# A minibinder against Protein AMN1 homolog

Target, Protein AMN1 homolog from Osteoglossocephalai: MATIDSLMSLCAFSVAQRAEKYEDIRMLPASVKDRLLRIMTSYGTVTDSNISQLVHSGTHTLDLQNCKISDSALKQINSLHLRTILLRGCAEITSEGLEVLAPRCPYLQVVDLTGCTAVTDSGIQALARHCKCLEVISLRGCSALSDKALLELGGNCKMLHSIYFSGTEVTDQGVIGLATGVCSCSLKELQMVRCRNLTDLAVTAVLTNCANIRIFNFHGCPLITDKSREALQNLIGPNKIQQVSWTVY

Starting minibinder, 68 residues: GLPGETPDQNDARLVRDITKFMTKYQAHIDSPPGISPAIEDALIRELWQIFKNSGLKMSEDDFVARFQ

Structure prediction before any mutation:
Amino acid sequence: MATIDSLMSLCAFSVAQRAEKYEDIRMLPASVKDRLLRIMTSYGTVTDSNISQLVHSGTHTLDLQNCKISDSALKQINSLHLRTILLRGCAEITSEGLEVLAPRCPYLQVVDLTGCTAVTDSGIQALARHCKCLEVISLRGCSALSDKALLELGGNCKMLHSIYFSGTEVTDQGVIGLATGVCSCSLKELQMVRCRNLTDLAVTAVLTNCANIRIFNFHGCPLITDKSREALQNLIGPNKIQQVSWTVY
Amino acid sequence: GLPGETPDQNDARLVRDITKFMTKYQAHIDSPPGISPAIEDALIRELWQIFKNSGLKMSEDDFVARFQ
């Protein structure tokens, strides 16, 4: 009902605006907590001190983008059925938090770590080894990662279909390990934009091993040459790779 | 705010009152056959009183009209 949504939204907005005044909101109904989370993320008011009161056993999605949270917040999440966690811009997150989170949330399908520059290979290892249902992961701008992160994902995440590691320091060996791993047939989208250490060998490994790839983006990779562009010309089209992006210099 | 309250005390009370209100409102939504128009009108007016106590200057009738 539009009236019900308007009244409840006014209430949730008023409470969300006063996040520092929360004494005890754990008793709120699950649907109300879900409303609060949606509002509070848009204002960035989810914190280490209030997150445990907002999550519940039925929480499937935590959208914490650009909230000022640290590993302490991740250590308080005990939502077994969590499917999606969005941590874009949460610069205080490290592998320590992910190492606690991953075994508690084994059904994670979507993880966004865009801009989490303090996350290292050990955090990705924890996610890969405990979250076997992982389908989508973004590592964009995770500058502390090496090839080991991709090797762990490729070795463990058989359901992985979309991976984004643009702006990382990965090399051809990481991409080869990913492309030849248990996810080789599940990968449909791969974005490795502005990866300065990737060569045509990485492109070849993907094209050779990932039969179901449909979106493949390697724009701005300075060591990838026209040989890769030429190799792709006969693969673009209906029923083939549908979206490829590269820079002509 | 109520006489003698600081702004922080006013905000804390508003949070407490609204959370109790939301719990009650959700219970009505969840109870068959749901919320009648008369019960919903009464709840809207109760919410107005909570906000009035916290400093809202809007009249009761103007507040209720926002939900029509």
């Amino acid at each position: 009902m539009a009236t019900i949504d308007s009244l409840m939204s006014l209430c949730a907005f008023s409470v969300a605006q006063r996040a520092e005044k929360y004494e005890d909101i754990r008793m709120l109904p699950a649907s109300v907590k879900d409303r609060l989370l949606r509002i509070m993320t848009s204002y960035g008011t989810v914190t280490d001190s209030n997150i445990s009161q907002l999550v519940h056993s039925g929480t499937h999605t935590l959208d914490l983008q650009n909230c000022k949270i640290s590993d302490s917040a991740l250590k308080q999440i005990n939502s077994l059925h969590l499917r999606t966690i969005l941590l874009r811009g949460c610069a205080e997150i490290t592998s320590e938090g992910l190492e606690v989170l991953a075994p508690r949330c084994p059904y994670l399908q979507v993880v966004d770590l865009t801009g989490c520059t303090a996350v290292t290979d050990s955090g990705i290892q924890a996610l890969a080894r405990h979250c076997k249902c992982l389908e989508v992961i973004s590592l964009r701008g995770c500058s502390a990662l090496s090839d080991k992160a991709l090797l762990e994902l490729g070795g463990n995440c058989k359901m992985l279909h979309s991976i984004y590691f643009s702006g990382t320091e990965v090399t051809d060996q990481g991409v080869i390990g990913l492309a030849t791993g248990v996810c080789s047939c599940s990968l449909k989208e791969l974005q490795m934009v502005r990866c300065r250490n990737l060569t045509d060998l990485a492109v070849t490994a993907v094209l050779t091993n990932c039969a179901n790839i449909r979106i493949f983006n390697f724009h701005g990779c300075p060591l990838i040459t026209d040989k890769s562009r030429e190799a792709l010309q006969n693969l673009i089209g209906p029923n083939k790779i549908q979206q490829v992006s590269w820079t002509v210099y | 705010g109520l006489p003698g309250e600081t702004p922080d005390q006013n905000d804390a009370r508003l949070v407490r009152d609204i959370t109790k209100f939301m719990t009650k409102y959700q219970a009505h939504i969840d109870s068959p056959p749901g919320i009648s128009p008369a019960i919903e009108d009464a709840l809207i007016r109760e919410l107005w009183q909570i906000f009035k106590n916290s400093g809202l200057k809007m009249s009761e009738d103007d507040f209720v009209a926002r939900f029509q």

The site centered on the target's N-terminal helix, where Ile4, Leu7, Met8, Leu10, Cys11 and Val15 formed a nonpolar surface, extended by Leu28, Pro29 and Val32. Target Arg18, Lys21 and Glu23 made a charged rim. The binder laid its first helix across both regions, while its second and third helices met the target between Thr3 and Ser14.

All structures and outcomes described here came from computation, and none was measured. Each round mutated the best design so far, called the reference.

## The nonpolar face of the target helix

In round 1, for the binder carrying Thr19Tyr/Phe21Met, predicted association was strongly disfavored relative to the starting design, which remained the reference. In the binder's first helix, Thr19 had rested on target Leu28, and Phe21 on target Leu7 and Cys11. The variant could not be placed reliably, so neither mutation could be singled out.

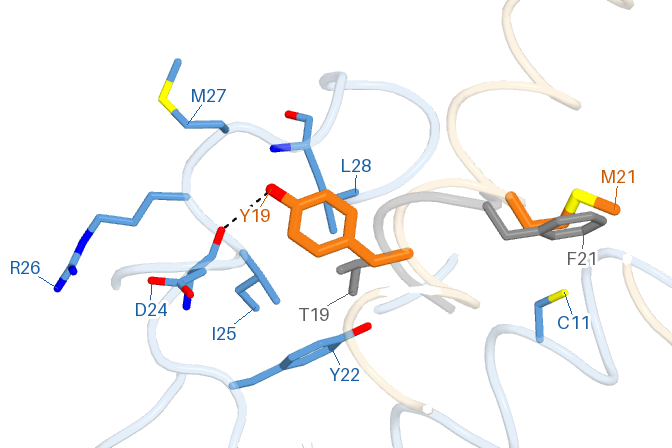
Thr19Tyr/Phe21Met, with old side chains in gray, new ones in orange, and target residues, including Cys11, Tyr22 and Leu28, in blue. The close-ups each come from a single predicted structure, whose polar contacts are dashed; the text counts only contacts that most of the models share.

Round 2 predicted that, were the binder to take on Ile18Leu, binding would improve. Both isomers touched target Cys11 and Val15, but contacts appeared elsewhere, from binder Gln26 to target Val32 and from binder Ile35 to target Ile4. Moving the branch away from the backbone may have let the first helix settle better. This variant became the reference.

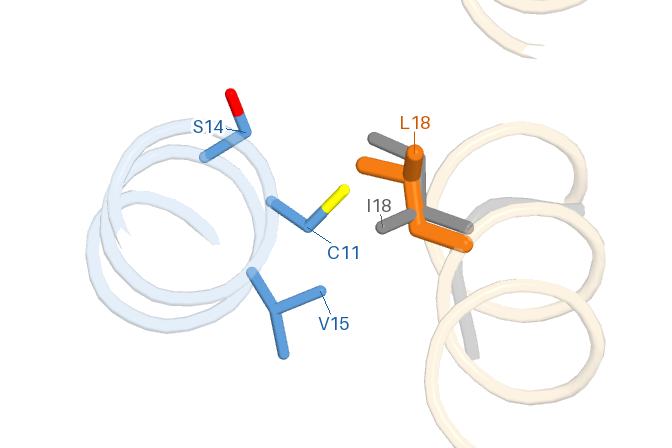
Ile18Leu beside target Cys11, Ser14 and Val15.

Ile44Val, in round 3, was likely a setback and was not kept. This second-helix position lay against target Leu7 with either residue. The contacts did not explain the result, although valine, one carbon smaller, may have filled the space less well.

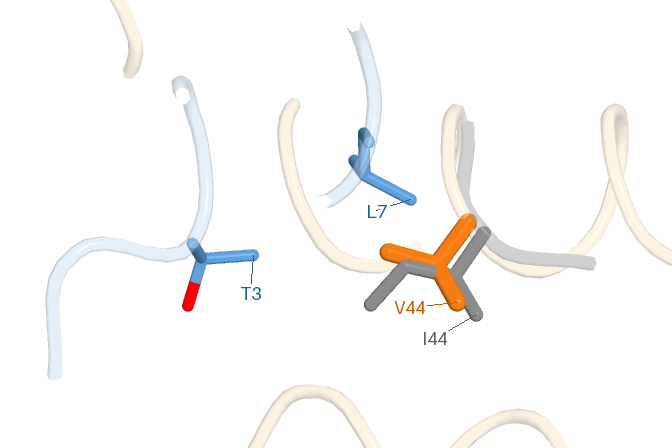
Ile44Val with target Thr3 and Leu7.

In round 4, the conservative Tyr25Phe in the binder left modelled binding about as it was, and the reference stood. Both rings reached from the first helix to target Ile4, Leu7 and Met8, suggesting that the hydroxyl added little on this nonpolar patch.

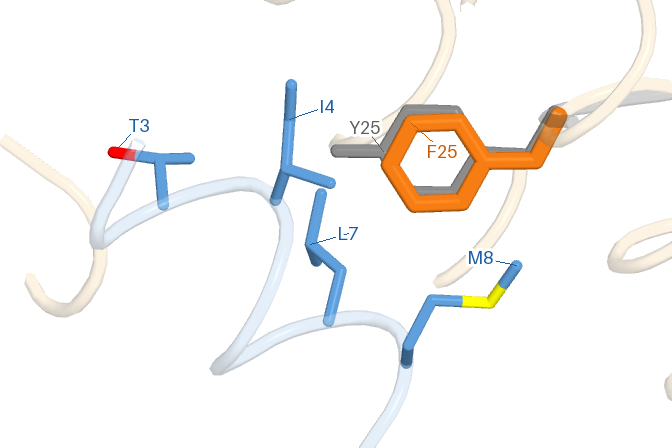
Tyr25Phe near target Ile4, Leu7 and Met8.

## Along the binder's first helix

Carrying Asp8Tyr in round 5, the binder formed an interaction predicted to be weaker than that of the reference. A salt bridge to target Lys21 gave way to packing against target Tyr22. The aromatic contact apparently did not repay the lost charge pair, and aspartate stayed.

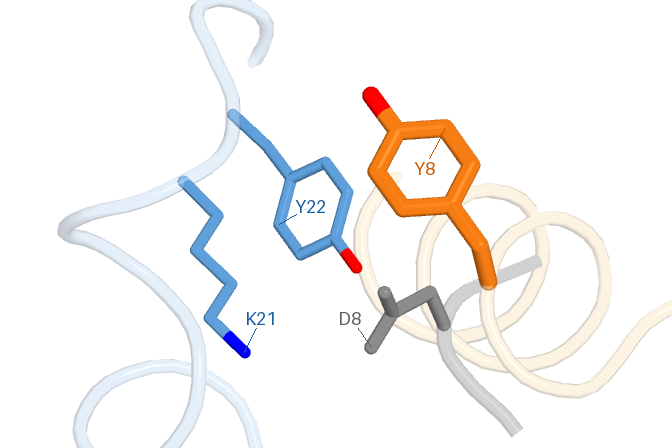
Asp8Tyr with target Lys21 and Tyr22.

For the Pro7Ser/Thr23Ile variant of round 6, computed affinity fell, and both mutations were dropped. Binder position 7 had no persistent target contact in either form. Position 23 shifted from target Pro29 to Met27 and Leu28, while binder Gln26 lost target Val32 and binder Asp8 added packing against target Lys21. Either this rearrangement or the loss of proline's rigidity could have been responsible.

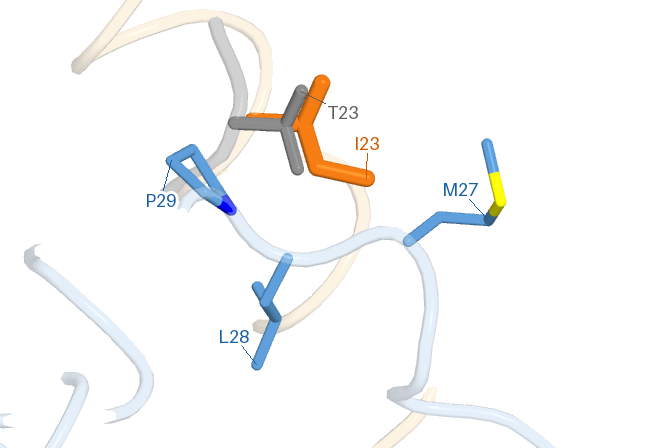
Thr23Ile beside target Met27, Leu28 and Pro29.

In round 7, for the binder carrying Gln26Leu, modelled association was disfavored, so glutamine was retained. It had touched target Pro29 and Val32 and hydrogen-bonded to Ser31. Leucine kept Val32 and reached target Met8, but gave up Pro29 and the hydrogen bond, and binder Met22 lost target Val15. A polar tip seemed to suit this edge of the site.

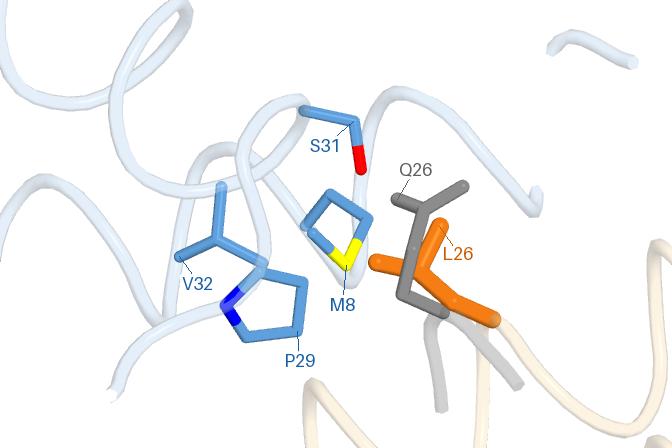
Gln26Leu among target Met8, Pro29, Ser31 and Val32.

## The core and the second helix

Were the binder to take on Met22Trp/Glu40Phe, round 8 predicted, the result would be a large loss of binding. Binder Met22 had nestled among target Met8, Cys11, Ala12, Val15, Leu28 and Val32, while Glu40, in the second helix, touched target Thr3. No dependable model of the complex emerged, and the pair was discarded. A rigid indole may have overfilled the methionine's pocket, but its effect was not isolated.

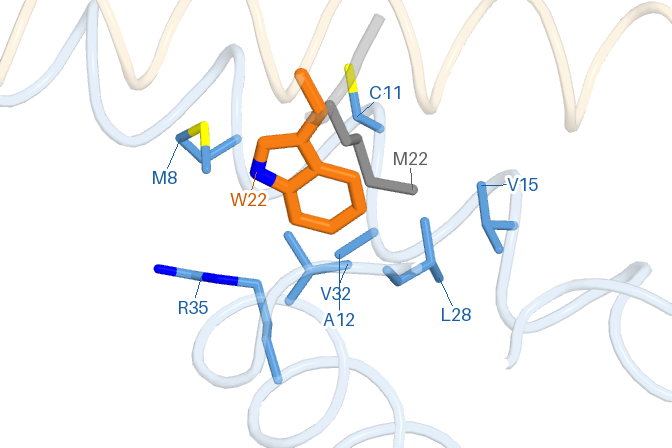
Met22Trp amid target Met8, Cys11, Ala12, Val15, Leu28 and Val32.

Tyr25Met/Leu47Ala, in round 9, was predicted to be a large improvement and became the reference. Binder Met25 kept the tyrosine's contacts with target Leu7 and Met8 but exchanged Ile4 for Cys11. In the second helix, position 47 went from target Cys11 to Leu7. Binder Thr19, Phe21 and Glu40 gained target Ile25, Leu7 and Ile4, respectively, while binder Ile44 lost Leu7. A flexible chain and a smaller one may together have let the target helix seat more snugly, though neither could be credited alone.

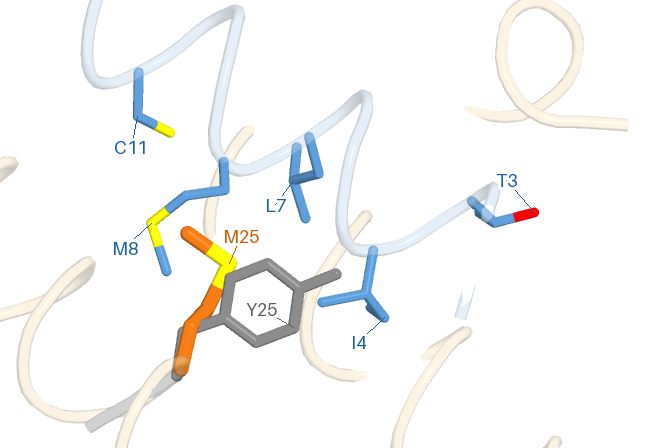
Tyr25Met with target Ile4, Leu7, Met8 and Cys11.

## The charged rim and the opposite end

In round 10, the charge-adding Leu14Asp in the binder's first helix weakened predicted binding and was rejected. Aspartate kept leucine's contact with target Arg18 and added a salt bridge to it. However, binder Arg16 lost its bridge to target Glu23, and binder Val15 and Thr19 lost target Tyr22 and Ile25. The new charge pair apparently did not compensate, even with added contacts from binder Val15 and Ile44 to target Lys21 and Thr3.

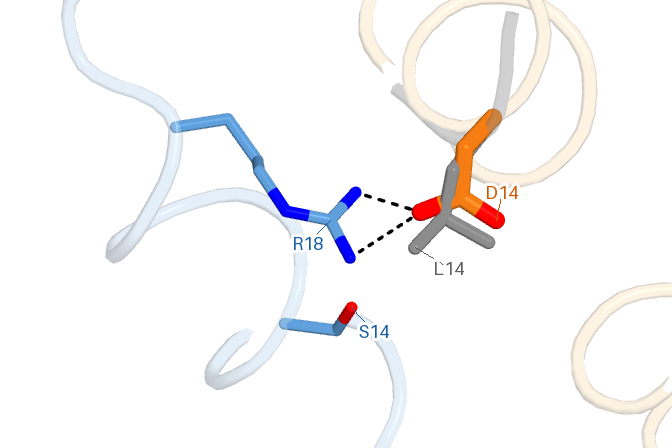
Leu14Asp beside target Ser14 and Arg18.

Carrying Ile35Met/Glu40Met in round 11, the binder formed a computed interaction that roughly matched that of the reference, which was retained. Loop position 35 still touched target Ile4, and position 40 still touched target Thr3 and Ile4. Binder Met25 gained Ile4, while binder Thr19 lost target Ile25. This end of the site seemed not to require the glutamate's charge.

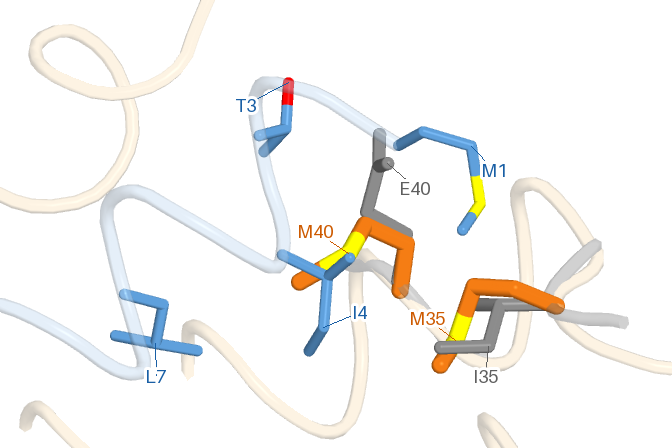
Ile35Met/Glu40Met near target Met1, Thr3, Ile4 and Leu7.

For the Val15Gln variant of round 12, expected affinity fell, and valine stayed. It had lain against target Arg18 and Tyr22. Glutamine kept Tyr22 and hydrogen-bonded to the backbone of target Glu23, but left Arg18, while binder Asp11 and Thr19 lost packing against target Lys21 and Ile25. The hydrogen bond probably did not cover the lost packing and the cost of stripping water from an amide.

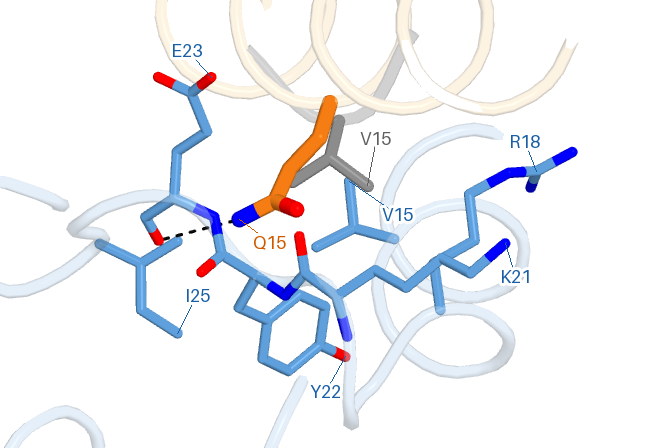
Val15Gln with target Arg18, Lys21, Tyr22 and Glu23.

In round 13, for the binder carrying Ala12Arg, predicted association was favored, making it the reference. Alanine, in the first helix, had only grazed target Lys21 and Glu23, whereas arginine lay against both, and binder Asp11 gained a salt bridge to Lys21. Arginine formed no salt bridge itself, so its reach may have mattered as much as its charge.

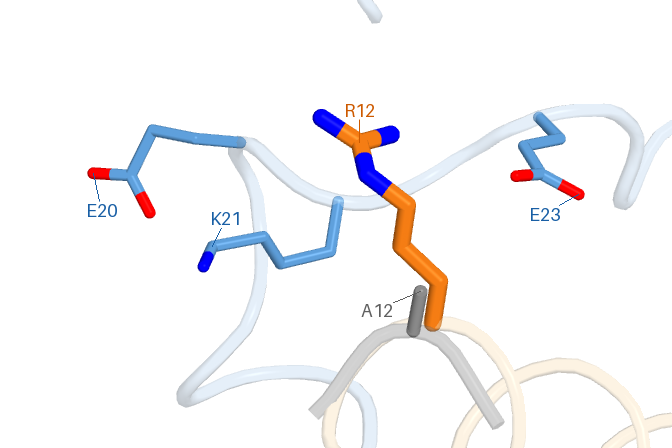
Ala12Arg beside target Glu20, Lys21 and Glu23.

## The central pocket and its flanks

Round 14 predicted that, were the binder to take on Met22Tyr, much of its binding would be lost. Methionine had occupied the pocket lined by target Met8, Cys11, Ala12, Val15, Leu28 and Val32, and the tyrosine variant found no reliable placement. Here an aromatic at this position sufficed for a large setback, consistent with crowding in round 8 as well. Methionine stayed.

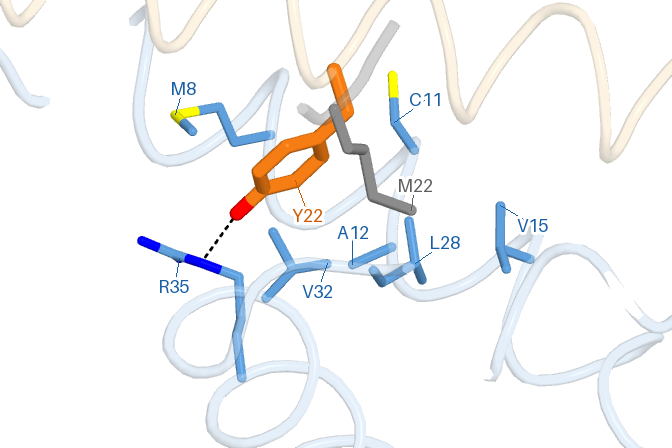
Met22Tyr amid target Met8, Cys11, Ala12, Val15, Leu28 and Val32.

Phe67Tyr, in round 15, was likely a wash and was not adopted. This third-helix residue kept its backbone hydrogen bond to target Thr3 and its contacts with Ser6 and Leu7, trading packing against Thr3 for Leu10. Binder Leu43 and Phe63 gained target Ile4 and Leu7. Either ring appeared adequate, and a backbone bond needs no particular side chain.

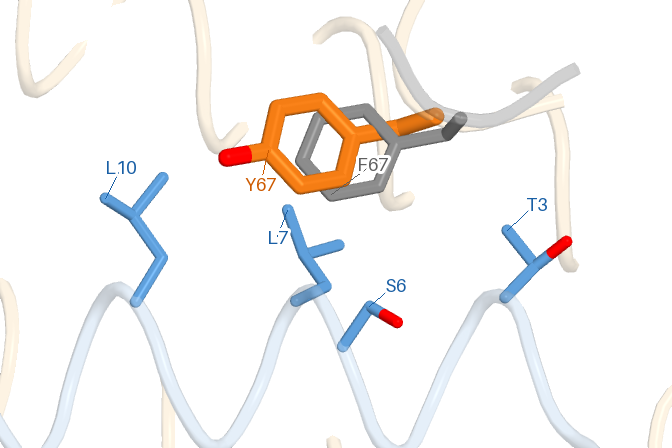
Phe67Tyr with target Thr3, Ser6, Leu7 and Leu10.

In round 16, the charge-preserving Asp11Glu in the binder left predicted binding essentially unchanged, and the reference stood. Glutamate still touched target Arg18 and Lys21 but formed a salt bridge only to Arg18. Binder Arg12 came near the like charge of Lys21, and binder Thr19 lost target Ile25. Keeping the Arg18 pair may have been enough.

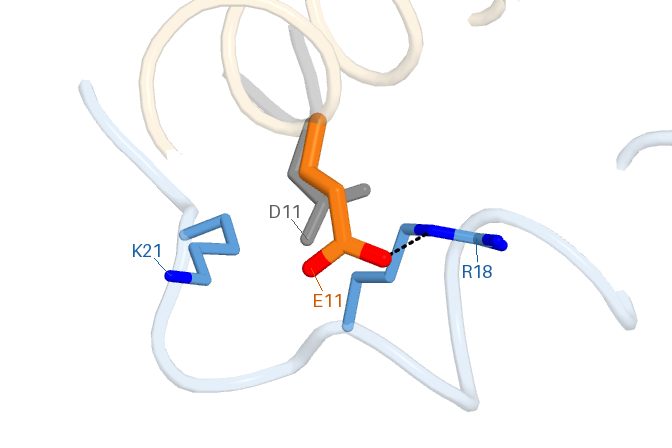
Asp11Glu beside target Arg18 and Lys21.

## The whole interface

The best design carried Ala12Arg/Ile18Leu/Tyr25Met/Leu47Ala and was predicted to bind far better than the starting design.

Its sequence: GLPGETPDQNDRRLVRDLTKFMTKMQAHIDSPPGISPAIEDALIREAWQIFKNSGLKMSEDDFVARFQ

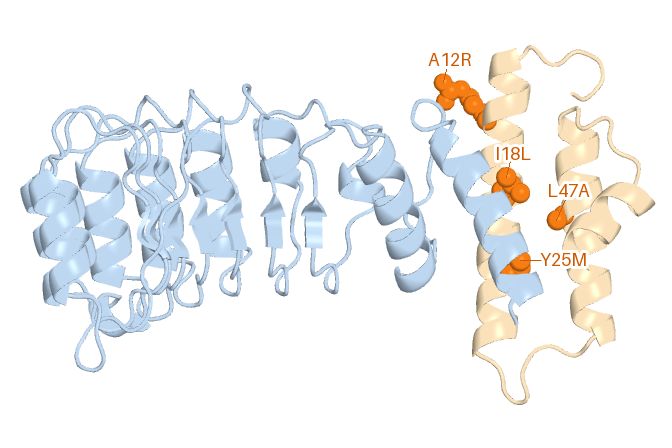
The final complex, with the target in pale blue, the binder in pale orange and the side chains that differ from the start as orange spheres.

In the core, the predictions favored nonpolar binder side chains of the appropriate shape: leucine at 18, methionine at 22, and methionine at 25 together with alanine at 47. Binder Phe21, Phe51 and Phe63 also covered the target helix, though none was varied alone, and position 67 accepted phenylalanine or tyrosine. Isoleucine was preferred to valine at 44, at least before the core was repacked.

Around that core, they favored aspartate at binder position 8 and either acid at 11, facing target Lys21 and Arg18. They also favored arginine at 12, nonpolar residues at 14 and 15, and glutamine at 26 within reach of target Ser31.

The changes to avoid, by these predictions, were a bulky aromatic at binder position 22, the Thr19Tyr/Phe21Met and Pro7Ser/Thr23Ile pairs, and trades of one kind of contact for another at the edges. New packing did not replace the polar bonds at 8 and 26, and new polar bonds did not make up for the nonpolar side chains at 14 and 15.